Side-chain changes in a nanobody against a Bdellovibrio ferredoxin domain protein

The nanobody covered a largely helical surface of a Bdellovibrio (2Fe-2S) ferredoxin domain-containing protein, where aromatic side chains lay among lysines and glutamates. All structures and outcomes here were predicted by computation, and none was tested experimentally.

Target sequence: MKHEENPWSKGIVLICTKCHKSISPKLLEEEGNSADNLKMFLKKSFKESGDGSKIRVVTTSCLDVCIDDTQAVTFASTEGETETFAIHPEKDREKLLKHLYQKIK

Starting nanobody, numbered sequentially rather than by an antibody scheme: QVQLQESGGGLVQAGGSLRLSCAASGNISSIFYMGWYRQAPGKEREFVAGILPSTTKYADSVKGRFTISRDNAKNTVYLQMNSLKPEDTAVYYCAAELIDTEGLYWGQGTQVTVSS

The two are predicted to dock like this:
Amino acid sequence: MKHEENPWSKGIVLICTKCHKSISPKLLEEEGNSADNLKMFLKKSFKESGDGSKIRVVTTSCLDVCIDDTQAVTFASTEGETETFAIHPEKDREKLLKHLYQKIK
Amino acid sequence: QVQLQESGGGLVQAGGSLRLSCAASGNISSIFYMGWYRQAPGKEREFVAGILPSTTKYADSVKGRFTISRDNAKNTVYLQMNSLKPEDTAVYYCAAELIDTEGLYWGQGTQVTVSS
């Protein structure tokens, strides 16, 4: 077994695709899976700011953080810190983005 | 810190257009958000338009008429104002929010006057 270095220098964001089933449709304006939409928003932002090699954004199956009407998101830092959020996937995405920029500086 | 300098204001007839510019200097690598706000005489300052790395936001009163854009090479944000109305008359302020701080840094403002 060989040790490999992470291709993302600062961390990885994990967005649960299962949470969408627990979010009331009235709370969402966008069509499609909330996790996929949030992933696209974050990835586009990091690409445009030149930070795409620092942080990886992926969708995943269950994170065991399903709270009704929220989107689970986990950030795992290459420095060993992990954080898990339960957010509104549309209303809180800008707060999340700002926080992630703070973490990948 | 960050310094913001607005330009491009002036007098224009209703239906006309203006383009405002806001040049940022100082610690610009930490800017997260830039936006435009306006204040008419006797009124509170209100949000007009804002720009983040991958998205823009507009007040309902300007949607479809105003466009915010950014030139990252020049650290400058623009507000293209089309189909101007007398109600758009105000001092327009540029604002920026840094990654590491709460609150907004403000420019000095530029006057926009729309005559009927």

At the start, the binder's Phe32 in CDR1 rested on target Leu97, Lys98 and Tyr101. CDR2 reached target Phe41, Lys44, Ser45, Glu94 and Tyr101, while CDR3 ran along target Lys98, Tyr101, Gln102 and Lys105. Every change below was made in the binder.

Relative to the starting design, Leu52→Ile was predicted to bind better. Both side chains lay against target Glu94 from CDR2, so the contacts did not explain the gain. The change was kept.

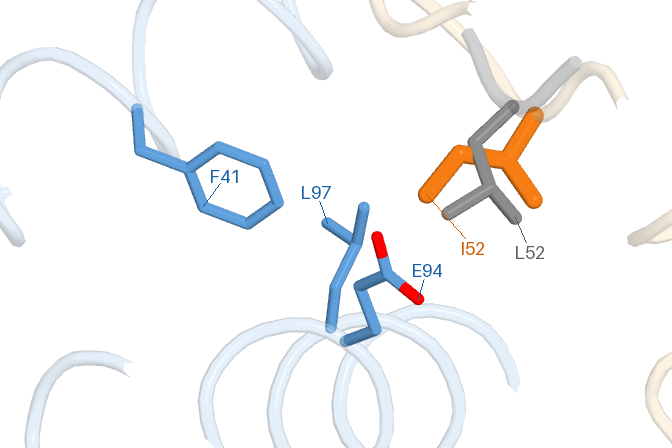
Leu52→Ile near target Phe41, Glu94 and Leu97, with the old side chain gray, the new one orange and target residues blue. The close-ups each come from a single predicted structure, whose polar contacts are dashed; the description keeps to bonds found in a majority of the models.

With Ser54→His + Thr101→Arg in place, the binder appeared to underperform the best design so far in the model. Ser54 had hydrogen-bonded to target Ser45, and Thr101 through its backbone to target Lys98. The mutant could not be placed reliably, leaving the cause unclear. Both changes were dropped.

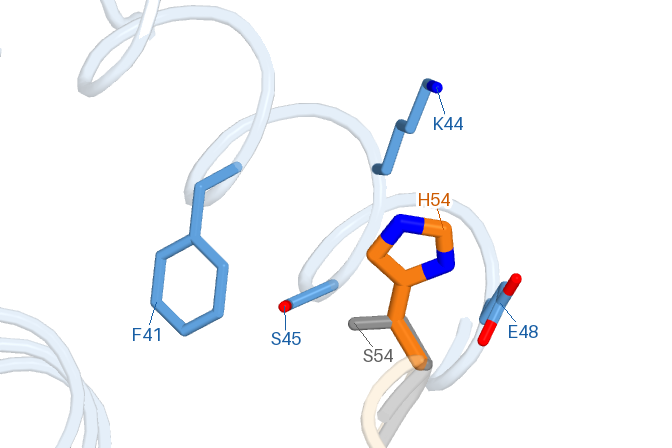
Ser54→His near target Phe41, Lys44, Ser45 and Glu48.

Against the best design so far, Thr55→His + Asp100→Phe won on predicted affinity. Thr55 had only grazed the target, whereas histidine lay against target Phe41 and Lys44 and hydrogen-bonded to Ser45 and the Phe41 backbone. Phe100 traded a salt bridge with target Lys105 for packing against that lysine and Gln102. Either ring may have helped by covering more surface, and both were carried forward.

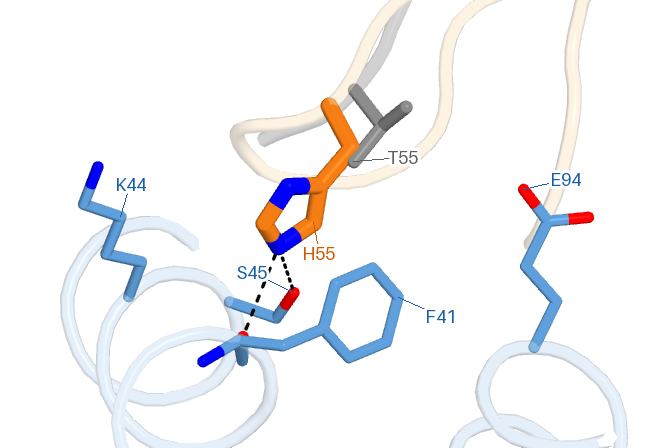
Thr55→His near target Phe41, Lys44, Ser45 and Glu94.

Ser54→Asp + Glu97→Asp probably bound far worse than the best design so far, by prediction. Serine had hydrogen-bonded to target Glu48, while aspartate put a negative charge beside it. Asp97 retained the salt bridge to target Lys98, so repulsion at position 54 seemed the likelier cause. Neither was kept.

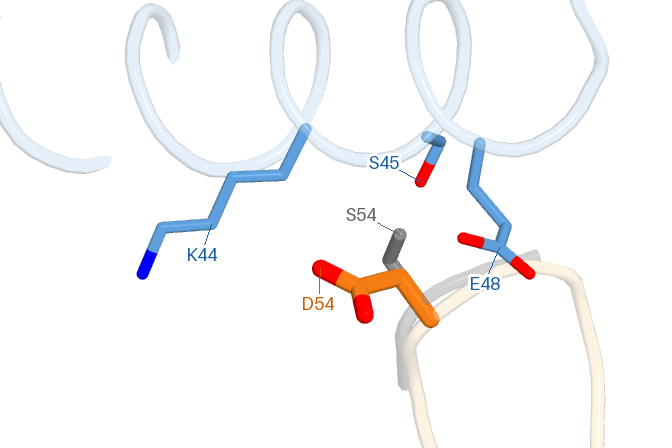
Ser54→Asp near target Lys44, Ser45 and Glu48.

Once Tyr33→Arg + Ile99→Leu was introduced, the modelled binder appeared to outbind the best design so far. Tyr33 had made no lasting contact, but arginine formed a salt bridge with target Glu94. Leu99 preserved isoleucine's contacts with target Tyr101, Gln102 and Lys105. The new charge pair was the more visible explanation, and both changes stayed.

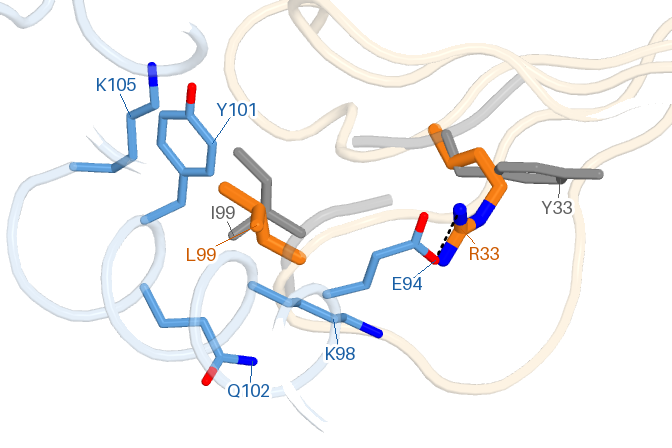
Tyr33→Arg + Ile99→Leu near target Glu94, Lys98, Tyr101, Gln102 and Lys105.

The Ser54→Gly + His55→Tyr mutant beat the best design so far on computed affinity. Glycine gave up serine's hydrogen bonds to target Ser45 and Glu48. His55 had touched only target Phe41 in this comparison, while tyrosine also lay against Lys44 and hydrogen-bonded to the Phe41 backbone. Glycine may have let the loop settle around the larger ring. Both were retained.

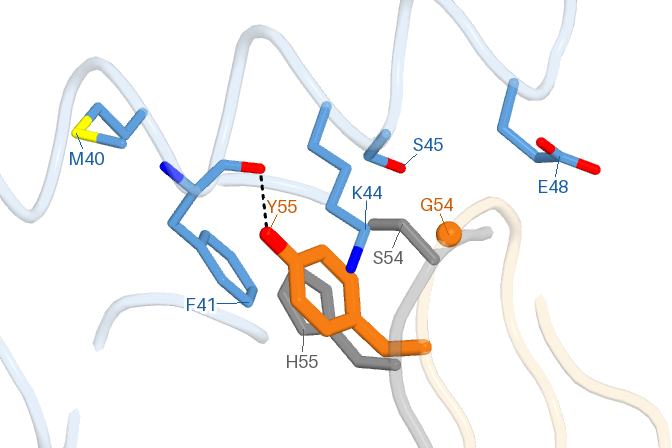
Ser54→Gly + His55→Tyr near target Phe41, Lys44, Ser45 and Glu48.

Relative to the best design so far, Gly54→Lys + Phe100→Ser was expected to bind much worse. Lysine reached target Lys44 and Glu48 without forming a salt bridge, and Ser100 lost the ring's contacts with target Gln102 and Lys105. Binder Pro53 also left target Tyr101, so either loop could have been responsible. The pair was discarded.

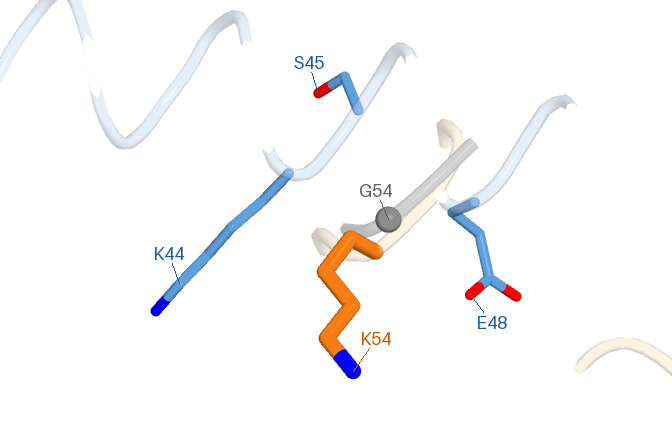
Gly54→Lys near target Lys44, Ser45 and Glu48.

With Pro53→Asn + Tyr55→Glu in place, the binder fell far behind the best design so far in the prediction. Asparagine replaced proline's packing on target Ser49 and Tyr101 with hydrogen bonds to Ser45 and Tyr101. Glu55 formed a salt bridge with target Lys44 but lost the bond to the Phe41 backbone. The new polar contacts apparently could not replace the rings, and neither change was kept.

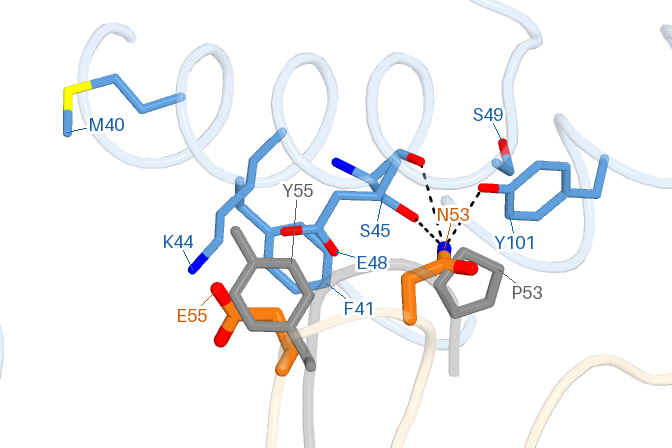
Pro53→Asn + Tyr55→Glu near target Phe41, Lys44, Ser45, Ser49 and Tyr101.

Against the best design so far, Phe32→Ser + Tyr55→Gln lost heavily on predicted affinity. It removed the aromatic rings covering target Leu97, Lys98 and Tyr101 on one side and Phe41 and Lys44 on the other. No dependable binding geometry emerged, so the loss could not be divided between them. The mutant was set aside.

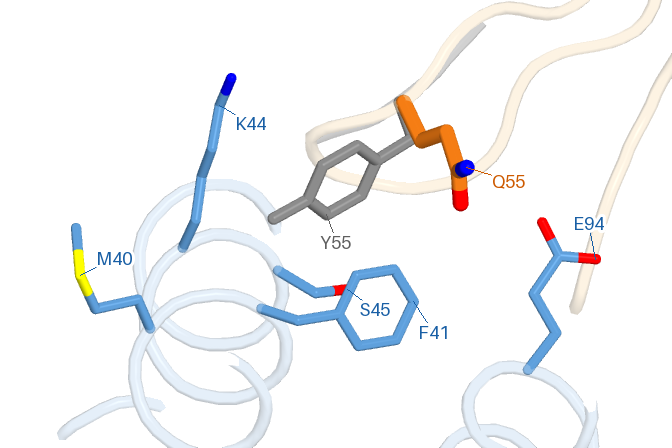
Tyr55→Gln, laid onto the earlier design's pose, near target Phe41, Lys44 and Ser45.

Tyr55→Lys + Leu99→Ile was predicted to bind worse than the best design so far. Lys55 still touched target Phe41 but lost the backbone hydrogen bond and the contact with target Lys44, a like charge. Ile99 matched leucine's contacts, which pointed toward position 55 as the cause. Both were dropped.

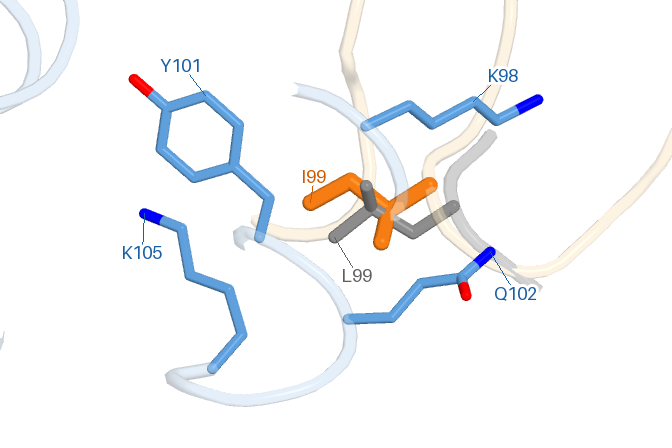
Leu99→Ile near target Lys98, Tyr101, Gln102 and Lys105.

Carrying Pro53→Asn + Glu97→Phe, the modelled binder appeared to greatly underperform the best design so far. The changes removed the proline that sat on target Tyr101 and the charge that paired with target Lys98. Either could have mattered, and the mutant's position on the target was too uncertain to tell. Neither was kept.

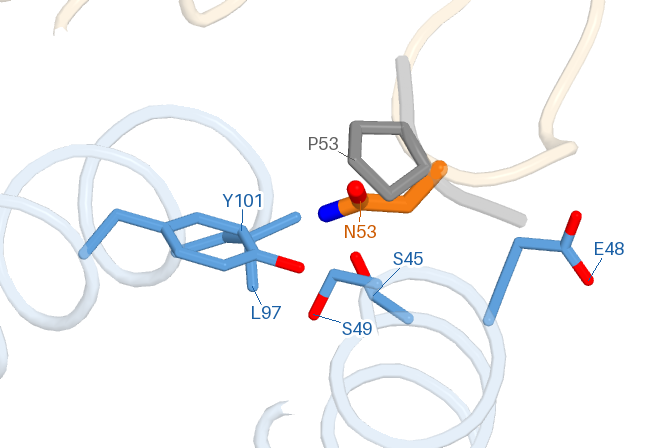
Pro53→Asn, laid onto the earlier design's pose, near target Ser45, Ser49 and Tyr101.

The Leu98→Asp + Leu99→Ser mutant lost to the best design so far on computed affinity. Asp98 only brushed target Lys98, losing leucine's backbone hydrogen bond and gaining no salt bridge. Ser99 touched target Gln102 but no longer Tyr101 or Lys105, probably being too short to span them. Both leucines stayed.

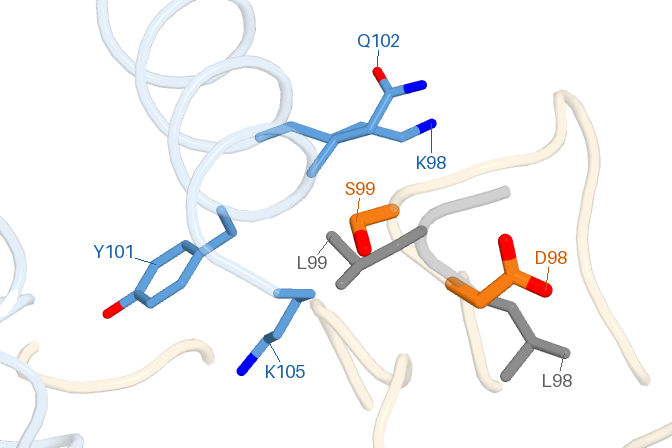
Leu98→Asp + Leu99→Ser near target Lys98, Tyr101, Gln102 and Lys105.

Relative to the best design so far, Arg33→Asn was expected to bind far worse. The short, neutral asparagine lost the salt bridge to target Glu94 and found no stable replacement. Made alone, this change was direct evidence that the model valued arginine here, presumably for its reach and charge. Arg33 remained.

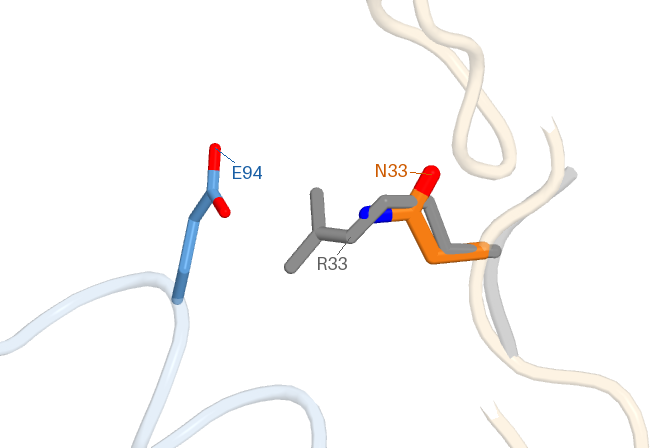
Arg33→Asn near target Glu94.

With Gly54→Ala + Phe100→Ile in place, predicted binding fell below that of the best design so far. Alanine pressed against target Lys44 and Glu48, while binder Pro53 again left target Tyr101. Ile100 merely grazed target Gln102 and missed Lys105. A shifted CDR2 or the missing ring could explain the loss, and both changes were dropped.

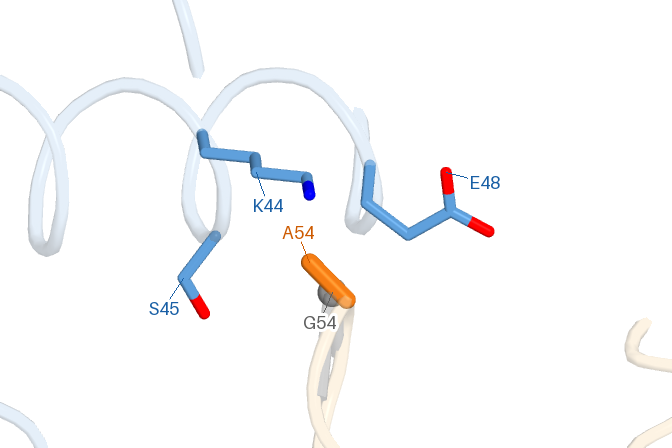
Gly54→Ala near target Lys44, Ser45 and Glu48.

Against the best design so far, Phe32→Val + Tyr55→Val lost by a wide margin on modelled affinity. The mutant had no trustworthy placement. Valine is hydrophobic but small, which suggested that hydrophobicity alone could not replace the rings over target Tyr101 and Phe41. The aromatic residues stayed.

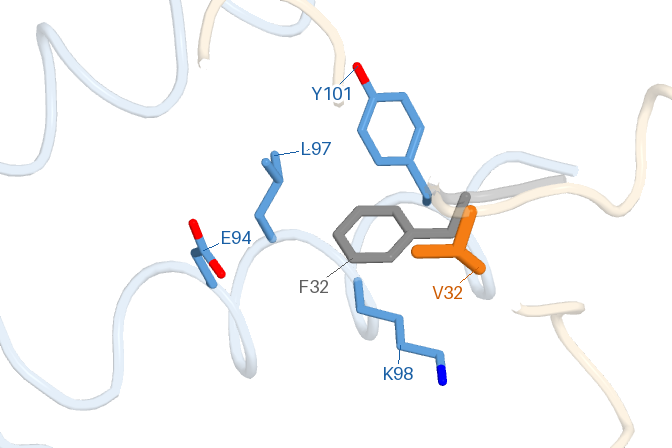
Phe32→Val, laid onto the earlier design's pose, near target Leu97, Lys98 and Tyr101.

Arg33→His + Leu99→Trp was predicted to bind much worse than the best design so far. Histidine, like asparagine, failed to hold target Glu94. Trp99 kept its contacts with target Gln102 and Lys105 but lost Tyr101, and binder Pro53 and Phe100 also lost packing. The missing salt bridge may have been enough, leaving tryptophan's share uncertain. Neither was kept.

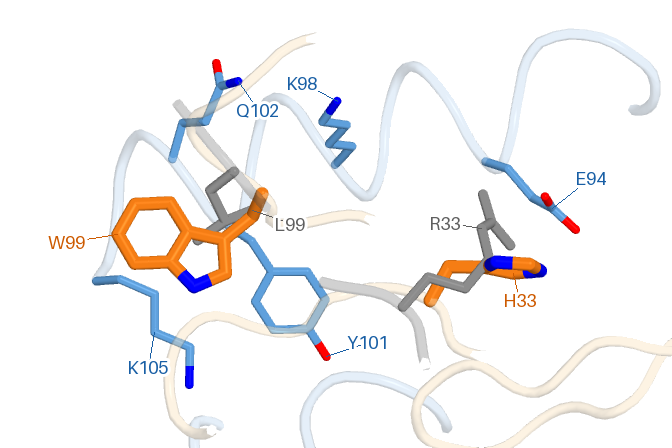
Arg33→His + Leu99→Trp near target Glu94, Tyr101, Gln102 and Lys105.

With Gly54→Leu + Lys57→Ser in place, the computed binder appeared to underperform the best design so far. Leucine lay against target Lys44 and Glu48, but binder Pro53 lost its hold on target Ser45, Ser49 and Tyr101. Ser57 could not maintain the salt bridge to target Glu94. Either loss was a plausible cause, and both changes were dropped.

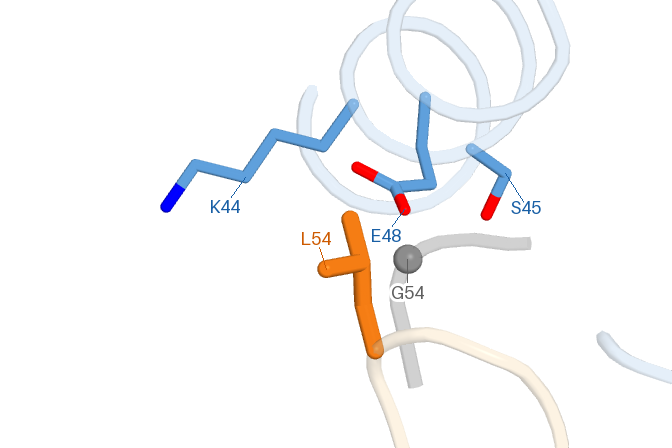
Gly54→Leu near target Lys44, Ser45 and Glu48.

The best design overall carried Tyr33→Arg + Leu52→Ile + Ser54→Gly + Thr55→Tyr + Ile99→Leu + Asp100→Phe. It was predicted to bind far better than the start, with a confidently modelled interface.

Final sequence: QVQLQESGGGLVQAGGSLRLSCAASGNISSIFRMGWYRQAPGKEREFVAGIIPGYTKYADSVKGRFTISRDNAKNTVYLQMNSLKPEDTAVYYCAAELLFTEGLYWGQGTQVTVSS

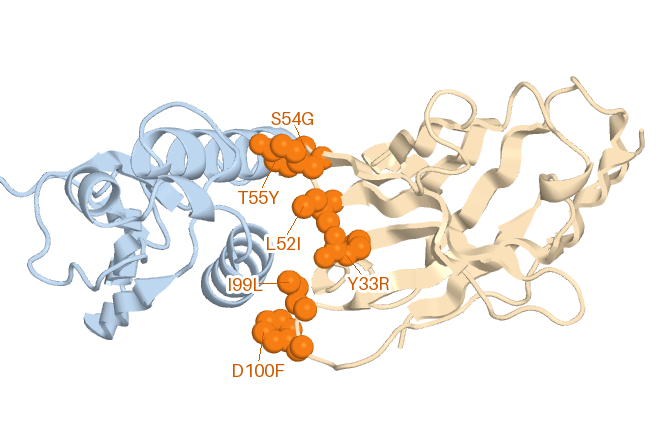
The final complex, with the target pale blue, the binder pale orange and side chains that differ from the start as orange spheres.

The predictions favored long, positive side chains at target Glu94, supplied by binder Arg33 and probably Lys57, with Ile52 alongside. They also favored rings on the target's exposed surface: Phe32 over Leu97, Lys98 and Tyr101, Pro53 against Ser49 and Tyr101, Tyr55 over Phe41 and Lys44, and Phe100 against Gln102 and Lys105. Binder Leu99 spanned target Tyr101, Gln102 and Lys105, while binder Glu97 and the backbone of Leu98 held target Lys98.

Position 54 fared best as glycine, since alanine, leucine and lysine each coincided with Pro53 leaving target Tyr101. The predictions argued against shortening Arg33, placing an acid beside target Glu48, or exchanging the rings for small or polar residues, even ones that added hydrogen bonds or a salt bridge. Only the preferences for Arg33 and Ile52 were isolated by single changes, and the rest were inferred from pairs.